# Designing an antibody against a DUF4160 domain-containing protein

The target is a bacterial DUF4160 domain-containing protein: MPRIKGIPGPYRFFFTSFDCIEPPHVHVERENKTCKFWLEPLGLARSHGFSARELNAIRRIIQTHRAIILEVWHEHCG

The starting antibody Fv, numbered sequentially along each chain: VH: QVQLQESGPGLVKPSETLSLTCTVSGSISKWASHHWVRQPPGKGLEGLGVINYSGKAYYNSALMSRVTISKDNSKSQVSLKMSSLTAADTAVYYCARNEPREAKNVWGQGTTVTVSS VL: DIQMTQSPSSLSASLGDRVTISCSASQGIRDDLNWYQQKPDGTVKLLIYYASRLLSGVPSRFSGSGSGTDYTLTISSLQPEDIATYYCQQLYSSPVTFGGGTKLEIK

The predicted pose of the binder on its target:
């Protein structure tokens, strides 16, 4: 699975194999915790294991790097 | 309320091309995907393909040489074309709309297609 | 392609029974699995998405569970309107594939 590089912090940002039938989004994981955020507009799609504080931190990171994440999405999905 | 209606010929001959249209009415998300799914008599559901929000289509690998899915946003229509029909293509054909951001999924009532000489 | 295997292919149960239907994927699908109900008249509705999320308006007697390759649809107390064929569908990898279906009847 392609991982998005250059985003600092403890979280891994990535796409899965058939994301392209959905609107732009990104998957986020740390250890056994996962979540998914829609990118346009930004919004939480689902979460497993993350606290509300962790989700707010992840949202802020996505806001900061949104342009790069979207660029990688379009390279991944065409 | 979003509604879908399939339309097209009920009877077609072998070797011909099937052309079906799914007309979408009601409130429309620009982020929707549309699926074509068929069901031969007495059998299960078989996905034919999906067209995403941007117009890119993804097909059932066994059928991809014969199937084309397209859409016309100005008419709120999604189309299926299937060439080189045989009796094995006799089925009920459904279209389905998925709006994942809204957690909505809607199916048409289906249209029966019989392939017979 | 990811093969989806449903069991049983058919089942008969009494009103009020707890019914379970299984769906197994040929590889892990990360909970990217839907459950559909097809009524005898052909009407199809989504019941559950992302393995366990109940769609708005679906009765709470329906639930989904599982992870990895193995998933289950449960009806906690069978009602007459639950007579239908049930299908799982994976959306993890192209092509999107359905299970073979489980026909549910009242005995």
């Amino acid at each position: 699975m392609p991982r998005i590089k250059g985003i600092p912090g403890p979280y891994r940002f990535f796409f899965t194999s058939f994301d392209c039938i959905e609107p732009p989004h990104v998957h986020v994981e740390r250890e056994n915790k996962t979540c998914k955020f829609w990118l346009e507009p930004l919004g939480l799609a689902r979460s497993h294991g993350f606290s509300a504080r962790e989700l707010n931190a992840i949202r802020r990171i996505i806001q900061t790097h949104r342009a790069i994440i979207l660029e990688v999405w379009h390279e991944h999905c065409g | 309320q979003v509604q879908l209606q399939e339309s097209g010929p009920g009877l077609v001959k072998p070797s011909e091309t099937l052309s079906l249209t799914c007309t979408v009415s009601g409130s429309i998300s620009k982020w929707a995907s549309h699926h074509w799914v068929r069901q031969p008599p007495g059998k299960g559901l078989e996905g034919l393909g999906v067209i995403n929000y941007s117009g890119k289509a993804y097909y059932n690998s066994a059928l991809m040489s014969r199937v084309t899915i397209s859409k016309d946003n100005s008419k709120s229509q999604v189309s299926l074309k299937m060439s080189s029909l045989t009796a094995a293509d006799t089925a009920v054909y459904y279209c389905a709309r998925n709006e994942p951001r809204e957690a909505k999924n809607v199916w048409g009532q289906g249209t029966t297609v019989t392939v017979s000489s | 392609d990811i093969q989806m295997t449903q069991s049983p292919s058919s089942l008969s149960a009494s009103l009020g029974d707890r019914v379970t239907i299984s769906c197994s994927a040929s590889q892990g699908i990360r909970d990217d699995l839907n459950w559909y109900q097809q009524k005898p008249d052909g009407t199809v509705k989504l019941l559950i998405y992302y393995a366990s999320r109940l769609l708005s308006g679906v009765p709470s007697r329906f639930s989904g569970s599982g992870s990895g390759t193995d998933y289950t649809l449960t009806i906690s107390s069978l009602q007459p309107e639950d007579i239908a064929t049930y299908y799982c569908q994976q959306l993890y990898s192209s092509p999107v594939t359905f299970g073979g279906g489980t026909k549910l009847e009242i005995k």

Every structure and binding effect described here is computed rather than measured.

## The CDR3 loops and their neighbours

Problem: What do heavy-chain A103K and light-chain R53E and Y92H do to the starting design?

Solution: The mutant is more likely to bind, by the model, and becomes the template for further substitutions. The contacts do not explain why. Heavy-chain position 103 stays clear of the target, light-chain E53 loses a faint touch on target A45 and R46, and light-chain H92 only grazes S17 and F18, where tyrosine made a backbone hydrogen bond to F18.

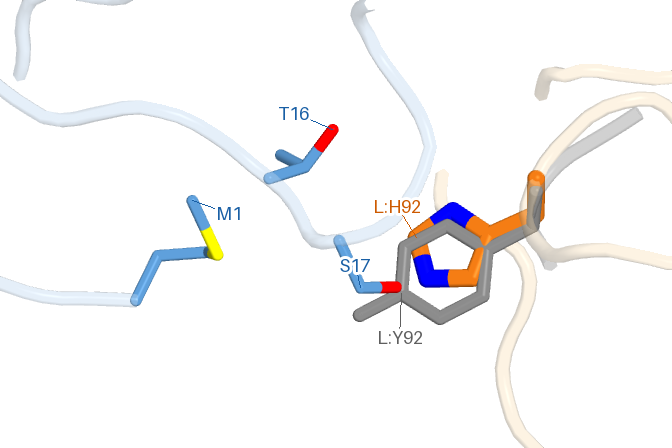
Light-chain Y92H near target M1, T16 and S17, with the old side chain gray, the new one orange and target residues blue. Each close-up shows one of several predicted models, with close polar atoms joined by dashes; the description keeps to bonds found in a majority of the models.

Problem: How does the template respond to heavy-chain S54F and P100L?

Solution: The pair is predicted to be damaging and is dropped. In CDR-H2, F54 gains packing against target W73, C77 and G78. In CDR-H3, however, L100 loses proline's contacts with target E22, P23 and W38. Proline's compact ring may shape the loop in a way leucine cannot.

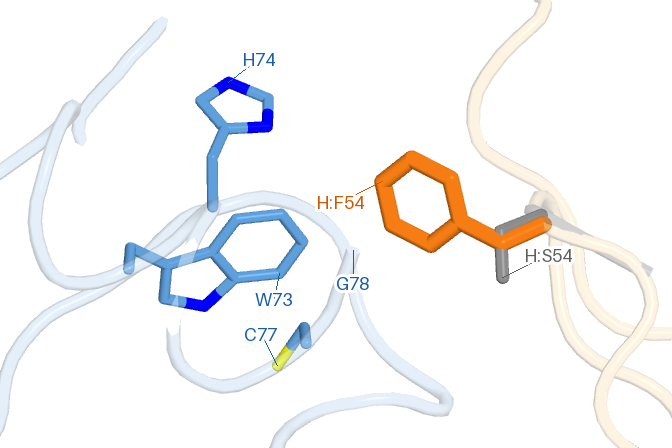
Heavy-chain S54F near target W73, C77 and G78, with the old binder laid onto the new pose.

Problem: What follows from heavy-chain Y53L with light-chain H92M and V96P?

Solution: By the model, this mutant is less likely to bind, so the template stays. Heavy-chain Y53 lay against target E22, P23 and P24 and hydrogen-bonded to W73. Leucine, lacking both ring and hydroxyl, does neither, which may explain the decline. Light-chain M92 remains marginal, while P96 still meets target F18.

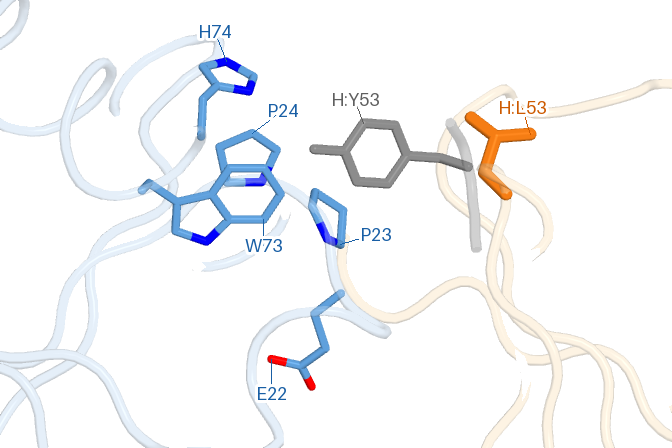
Heavy-chain Y53L beside target E22, P23, P24 and W73.

## Around target R46, F18 and I21

Problem: What happens with light-chain D31S, Y50F and L91I?

Solution: These substitutions are predicted to be tolerated, with no gain, and are not kept. F50 in CDR-L2 loses the hydrogen bond to target K36 but still rests against R46. The residues replaced at 31 and 91 made only glancing contacts, so there was probably little to lose in this pose.

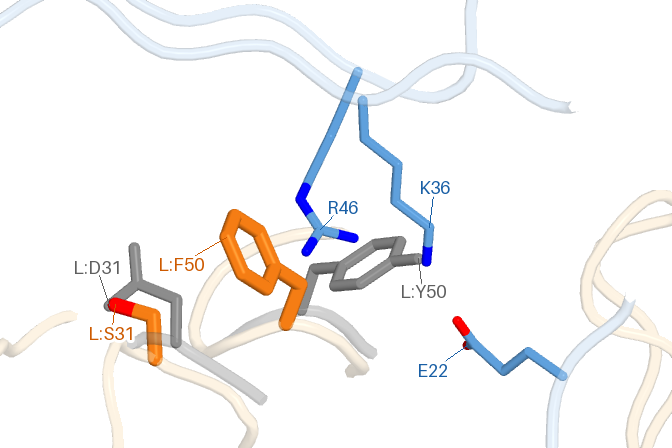
Light-chain Y50F and D31S with target E22, K36 and R46.

Problem: How do heavy-chain N52S and light-chain Y49D and S94T fare together?

Solution: The combination is predicted to be strongly advantageous and becomes the template. Light-chain D49, a framework residue, forms a salt bridge with target R46, where tyrosine had no steady contact. Light-chain T94 trades packing on target F18 for hydrogen bonds to S17. Heavy-chain S52 gives up a hydrogen bond to the target's C20 backbone and sits against I21.

The pose also shifts, and light-chain D31 and Y50 now engage the target strands around T34 and H48. Charge pairing at R46 plausibly helps, but no single substitution can take the credit.

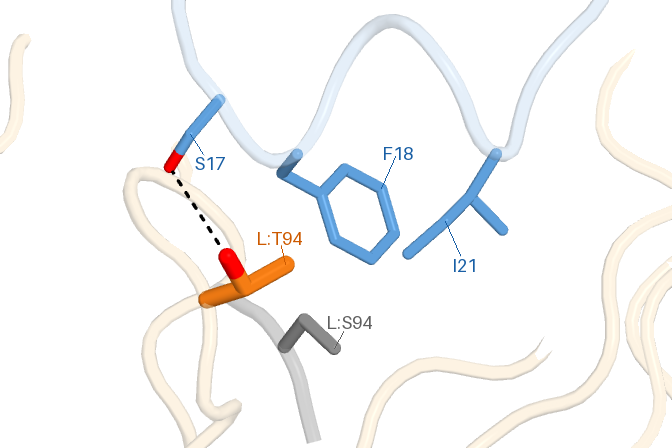
Light-chain S94T beside target S17, F18 and I21.

Problem: What is the effect of light-chain D31G and L91M?

Solution: Binding becomes far less likely, by the model, and the mutant is discarded. D31 in CDR-L1 hydrogen-bonded to target T34 and H48, and glycine has no side chain to do so. M91 still contacts target F18, but neighbouring light-chain H92 loses the backbone hydrogen bond to F18 that it makes in this template. Either substitution could be responsible.

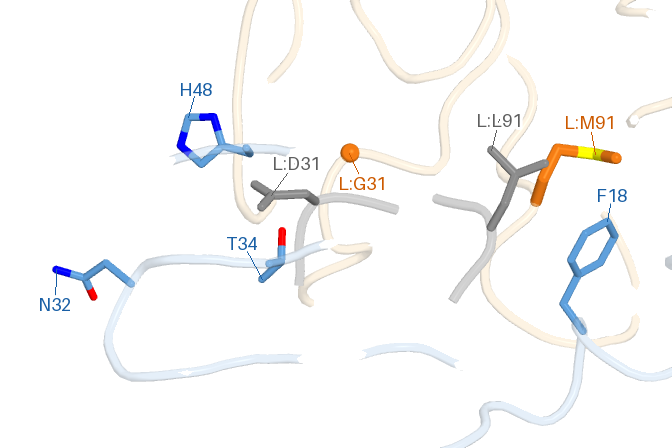
Light-chain D31G and L91M with target F18, T34 and H48.

## CDR-H2 and CDR-L3

Problem: Where do heavy-chain Y53R and light-chain V96L lead?

Solution: They are predicted to be severely damaging and are left behind. Heavy-chain Y53 covered target I21 and E22, whereas arginine finds no steady partner, despite the glutamate's opposite charge. This patch seems to favor a ring over a flexible, charged chain. Light-chain L96 keeps contact with target F18, but the pose moves and heavy-chain P100 loses its backbone hydrogen bond to R46.

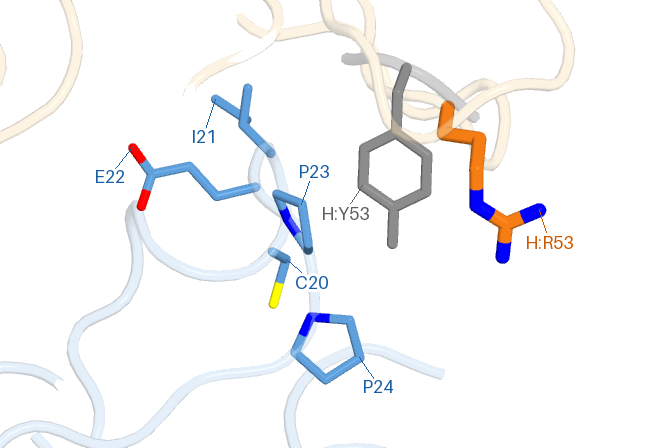
Heavy-chain Y53R near target I21, E22 and P23.

Problem: What about heavy-chain S52N, a return to the starting residue, with light-chain L91M?

Solution: The model makes this mutant much less likely to bind, and the template stands. Heavy-chain N52 recovers the hydrogen bond to target C20 and still touches I21, while light-chain M91 stays on F18. Light-chain Y50 loses its packing on target K36, but the contacts hardly explain so large a drop. L91M has now appeared in two poor mutants, making it suspect without isolating it.

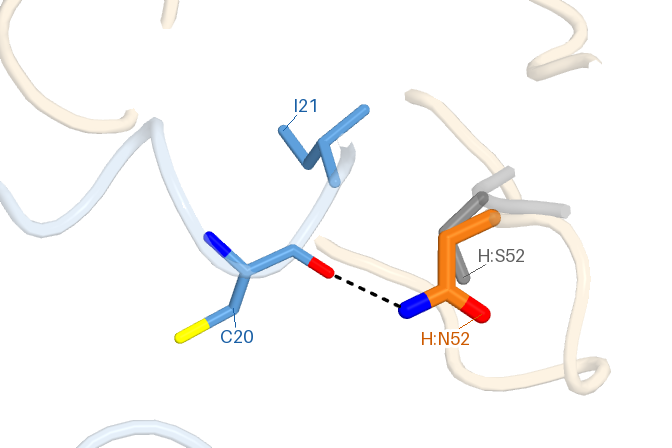
Heavy-chain S52N beside target C20 and I21.

Problem: What comes of heavy-chain N98D with light-chain S52D and T94S?

Solution: The set is predicted to be damaging and is not adopted. Light-chain S94 returns to target F18 and loses the hydrogen bonds to S17. Serine keeps the hydroxyl, so threonine's methyl group may help position it. The new aspartates add little: heavy-chain D98 loses a weak touch on target E22, and light-chain D52, like the serine, just brushes H48.

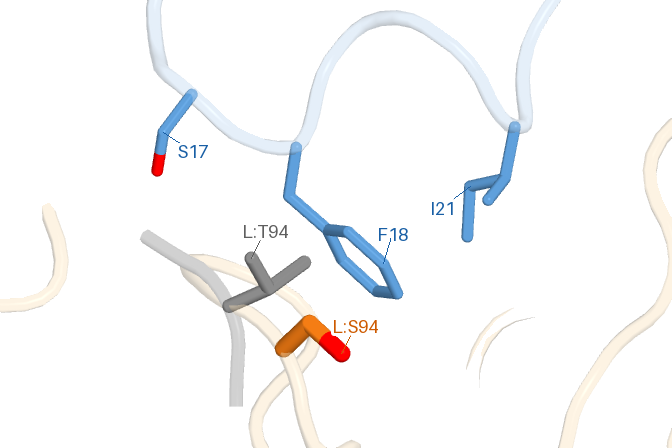
Light-chain T94S with target S17, F18 and I21.

## The target strands facing CDR-L2

Problem: How does the design take heavy-chain K103V with light-chain D32W and Y50E?

Solution: It is far less likely to bind, by the model, so none is kept. Light-chain Y50 spanned target C35, K36, R46, S47 and H48, hydrogen-bonding to T34 and the C35 backbone. Glutamate pairs with R46 and bonds to H48 but covers much less surface. Light-chain W32 adds packing on target F14, T16 and H27, and heavy-chain V103 removes a positive charge near R46 while losing most of its contact there. These changes apparently cannot make up for the ring.

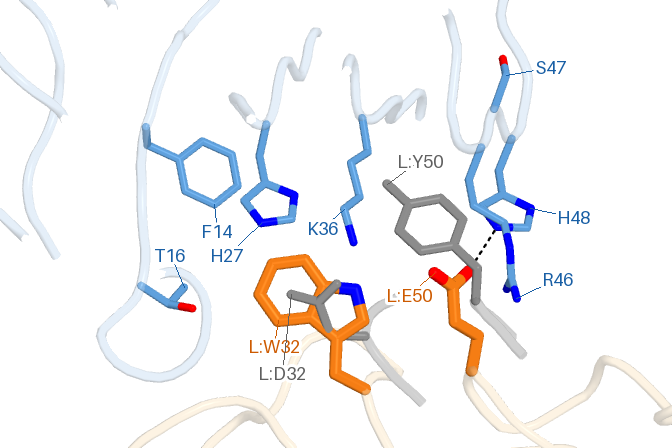
Light-chain Y50E and D32W with target F14, T16, H27, K36, R46 and H48.

Problem: What do light-chain Y50P and S52G bring?

Solution: The predicted damage is large, and the template is unchanged. P50 retains only a faint contact with target R46, and G52 loses serine's light touch on H48. Losing tyrosine's reach is the likelier cause, though proline and glycine could both alter the loop's shape.

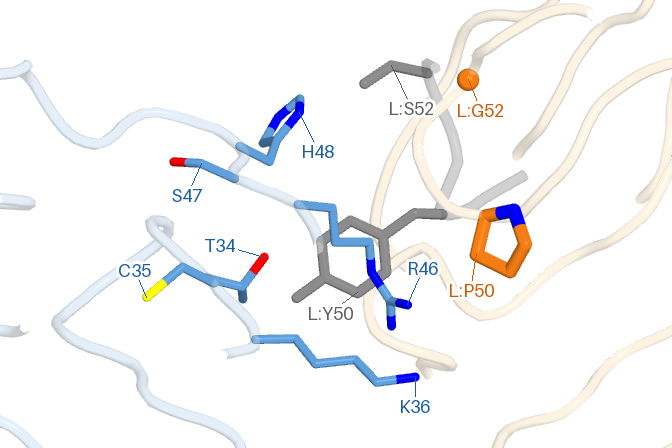
Light-chain Y50P and S52G facing target T34, K36, R46 and H48.

Problem: What results from heavy-chain S52Y with light-chain D31E and Y50H?

Solution: By the model, binding is much less likely, and the mutant is set aside. Light-chain H50 holds only target R46, and the longer E31 loses aspartate's bonds to T34 and H48. Heavy-chain Y52 still meets target I21, but heavy-chain V50 and Y53 lose it as the pose shifts. Similar chemistry seems insufficient when side-chain size changes.

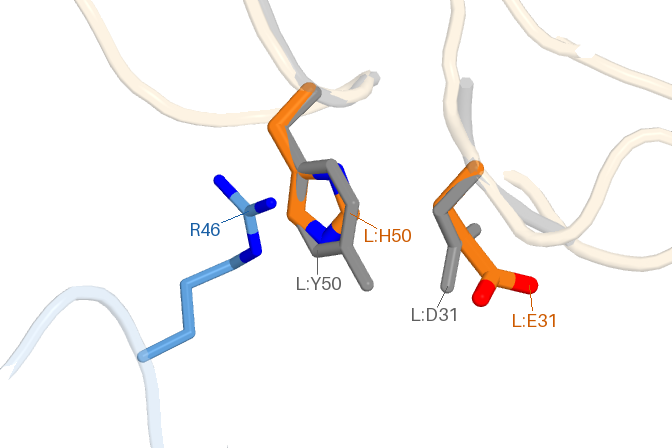
Light-chain Y50H and D31E near target R46, with the old binder laid onto the new pose.

## From target I21 across to the strands

Problem: How do heavy-chain Y53W and K103E work with light-chain D49E?

Solution: Together they are predicted to be highly damaging and are dropped. Heavy-chain W53 leaves target I21 for P23 and bonds to the E22 backbone. Heavy-chain E103 might be expected to attract target R46, yet it loses the contact lysine had. Light-chain E49 keeps the salt bridge to R46 but not the packing, suggesting that fit matters alongside charge.

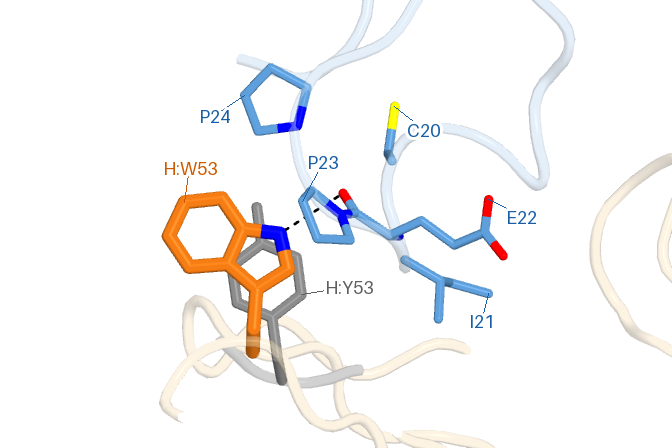
Heavy-chain Y53W with target I21, E22 and P23.

Problem: What is the outcome of light-chain Y50N and V96L?

Solution: This mutant is far less likely to bind, by the model, and goes no further. N50 hydrogen-bonds to target R46 but abandons the rest of tyrosine's footprint. L96 loses target F18 as the pose changes. A small polar group probably cannot replace the ring, although V96L also appeared in an earlier poor mutant.

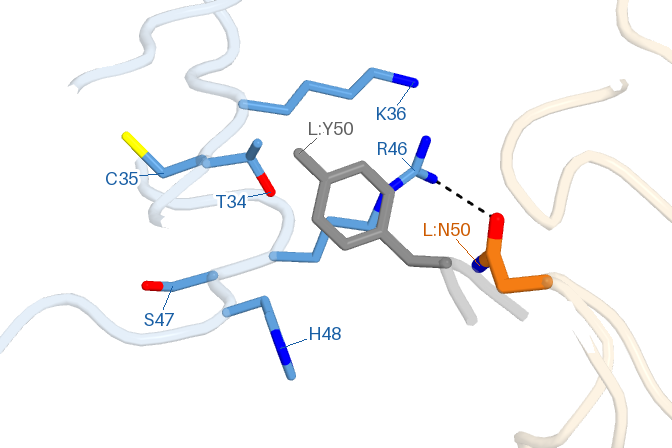
Light-chain Y50N facing target T34, K36, R46 and H48.

Problem: What happens when heavy-chain Y53W joins light-chain D49R and E53Y?

Solution: The result is predicted to be very damaging, so the template holds. Light-chain R49 loses the salt bridge and places a positive charge near target R46, which may repel it. Heavy-chain W53 again leaves target I21, this time reaching W73. Light-chain Y53 preserves glutamate's packing on R46 and its hydrogen bond to the S47 backbone.

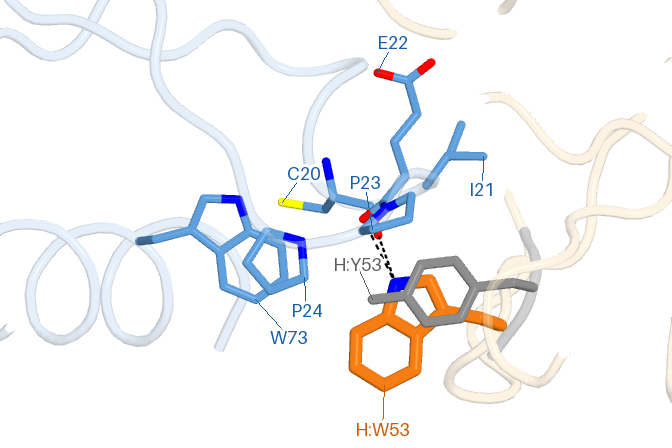
Heavy-chain Y53W among target I21, E22 and W73.

Problem: What do light-chain R30S and E53L change?

Solution: The pair is predicted to be advantageous and is carried forward. S30 replaces arginine's salt bridge to target E29 with a hydrogen bond and sheds its packing on M1 and F14. L53 loses the bond to target S47 and only skims R46. Meanwhile, light-chain D32 gains a salt bridge with target K36. That pairing may contribute, but the contacts explain the gain only partly.

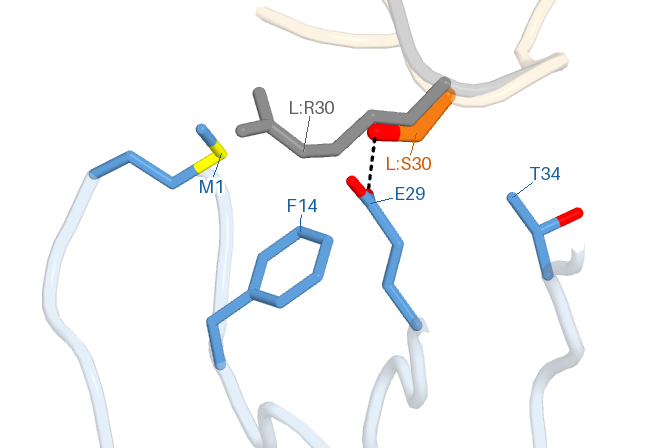
Light-chain R30S near target M1, F14 and E29.

## What this target wants

That last mutant is the best overall, and far more likely to bind than the start, by the model: VH: QVQLQESGPGLVKPSETLSLTCTVSGSISKWASHHWVRQPPGKGLEGLGVISYSGKAYYNSALMSRVTISKDNSKSQVSLKMSSLTAADTAVYYCARNEPREKKNVWGQGTTVTVSS VL: DIQMTQSPSSLSASLGDRVTISCSASQGISDDLNWYQQKPDGTVKLLIDYASLLLSGVPSRFSGSGSGTDYTLTISSLQPEDIATYYCQQLHSTPVTFGGGTKLEIK

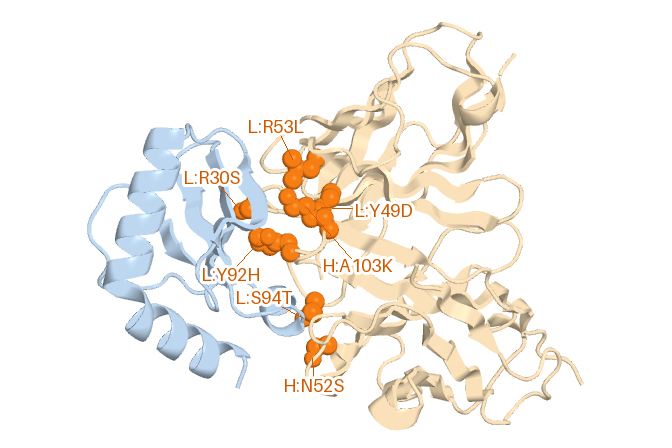
The final complex, with the target pale blue, the binder pale orange and side chains that differ from the start as orange spheres.

Because the substitutions came in groups, these preferences are inferences. On the target's strands, the predictions favor short acidic side chains: light-chain D49 for R46, D32 for K36, and D31 for T34 and H48. Light-chain Y50 supplies a broad ring and a hydroxyl across this surface. Near target T16 to F18, they favor light-chain H92 and T94 for hydrogen bonds, with hydrophobic L91 and V96 against F18.

On the heavy chain, the predictions favor a small S52 and an aromatic Y53 at target I21, with P100 and R101 lying against W38 and the E22–P23 loop.

They disfavor shrinking light-chain Y50 or changing D31 in the final pose, placing a positive charge at light-chain 49, and replacing heavy-chain Y53 or P100. A new contact at the edge is not expected to make up for losing these central ones.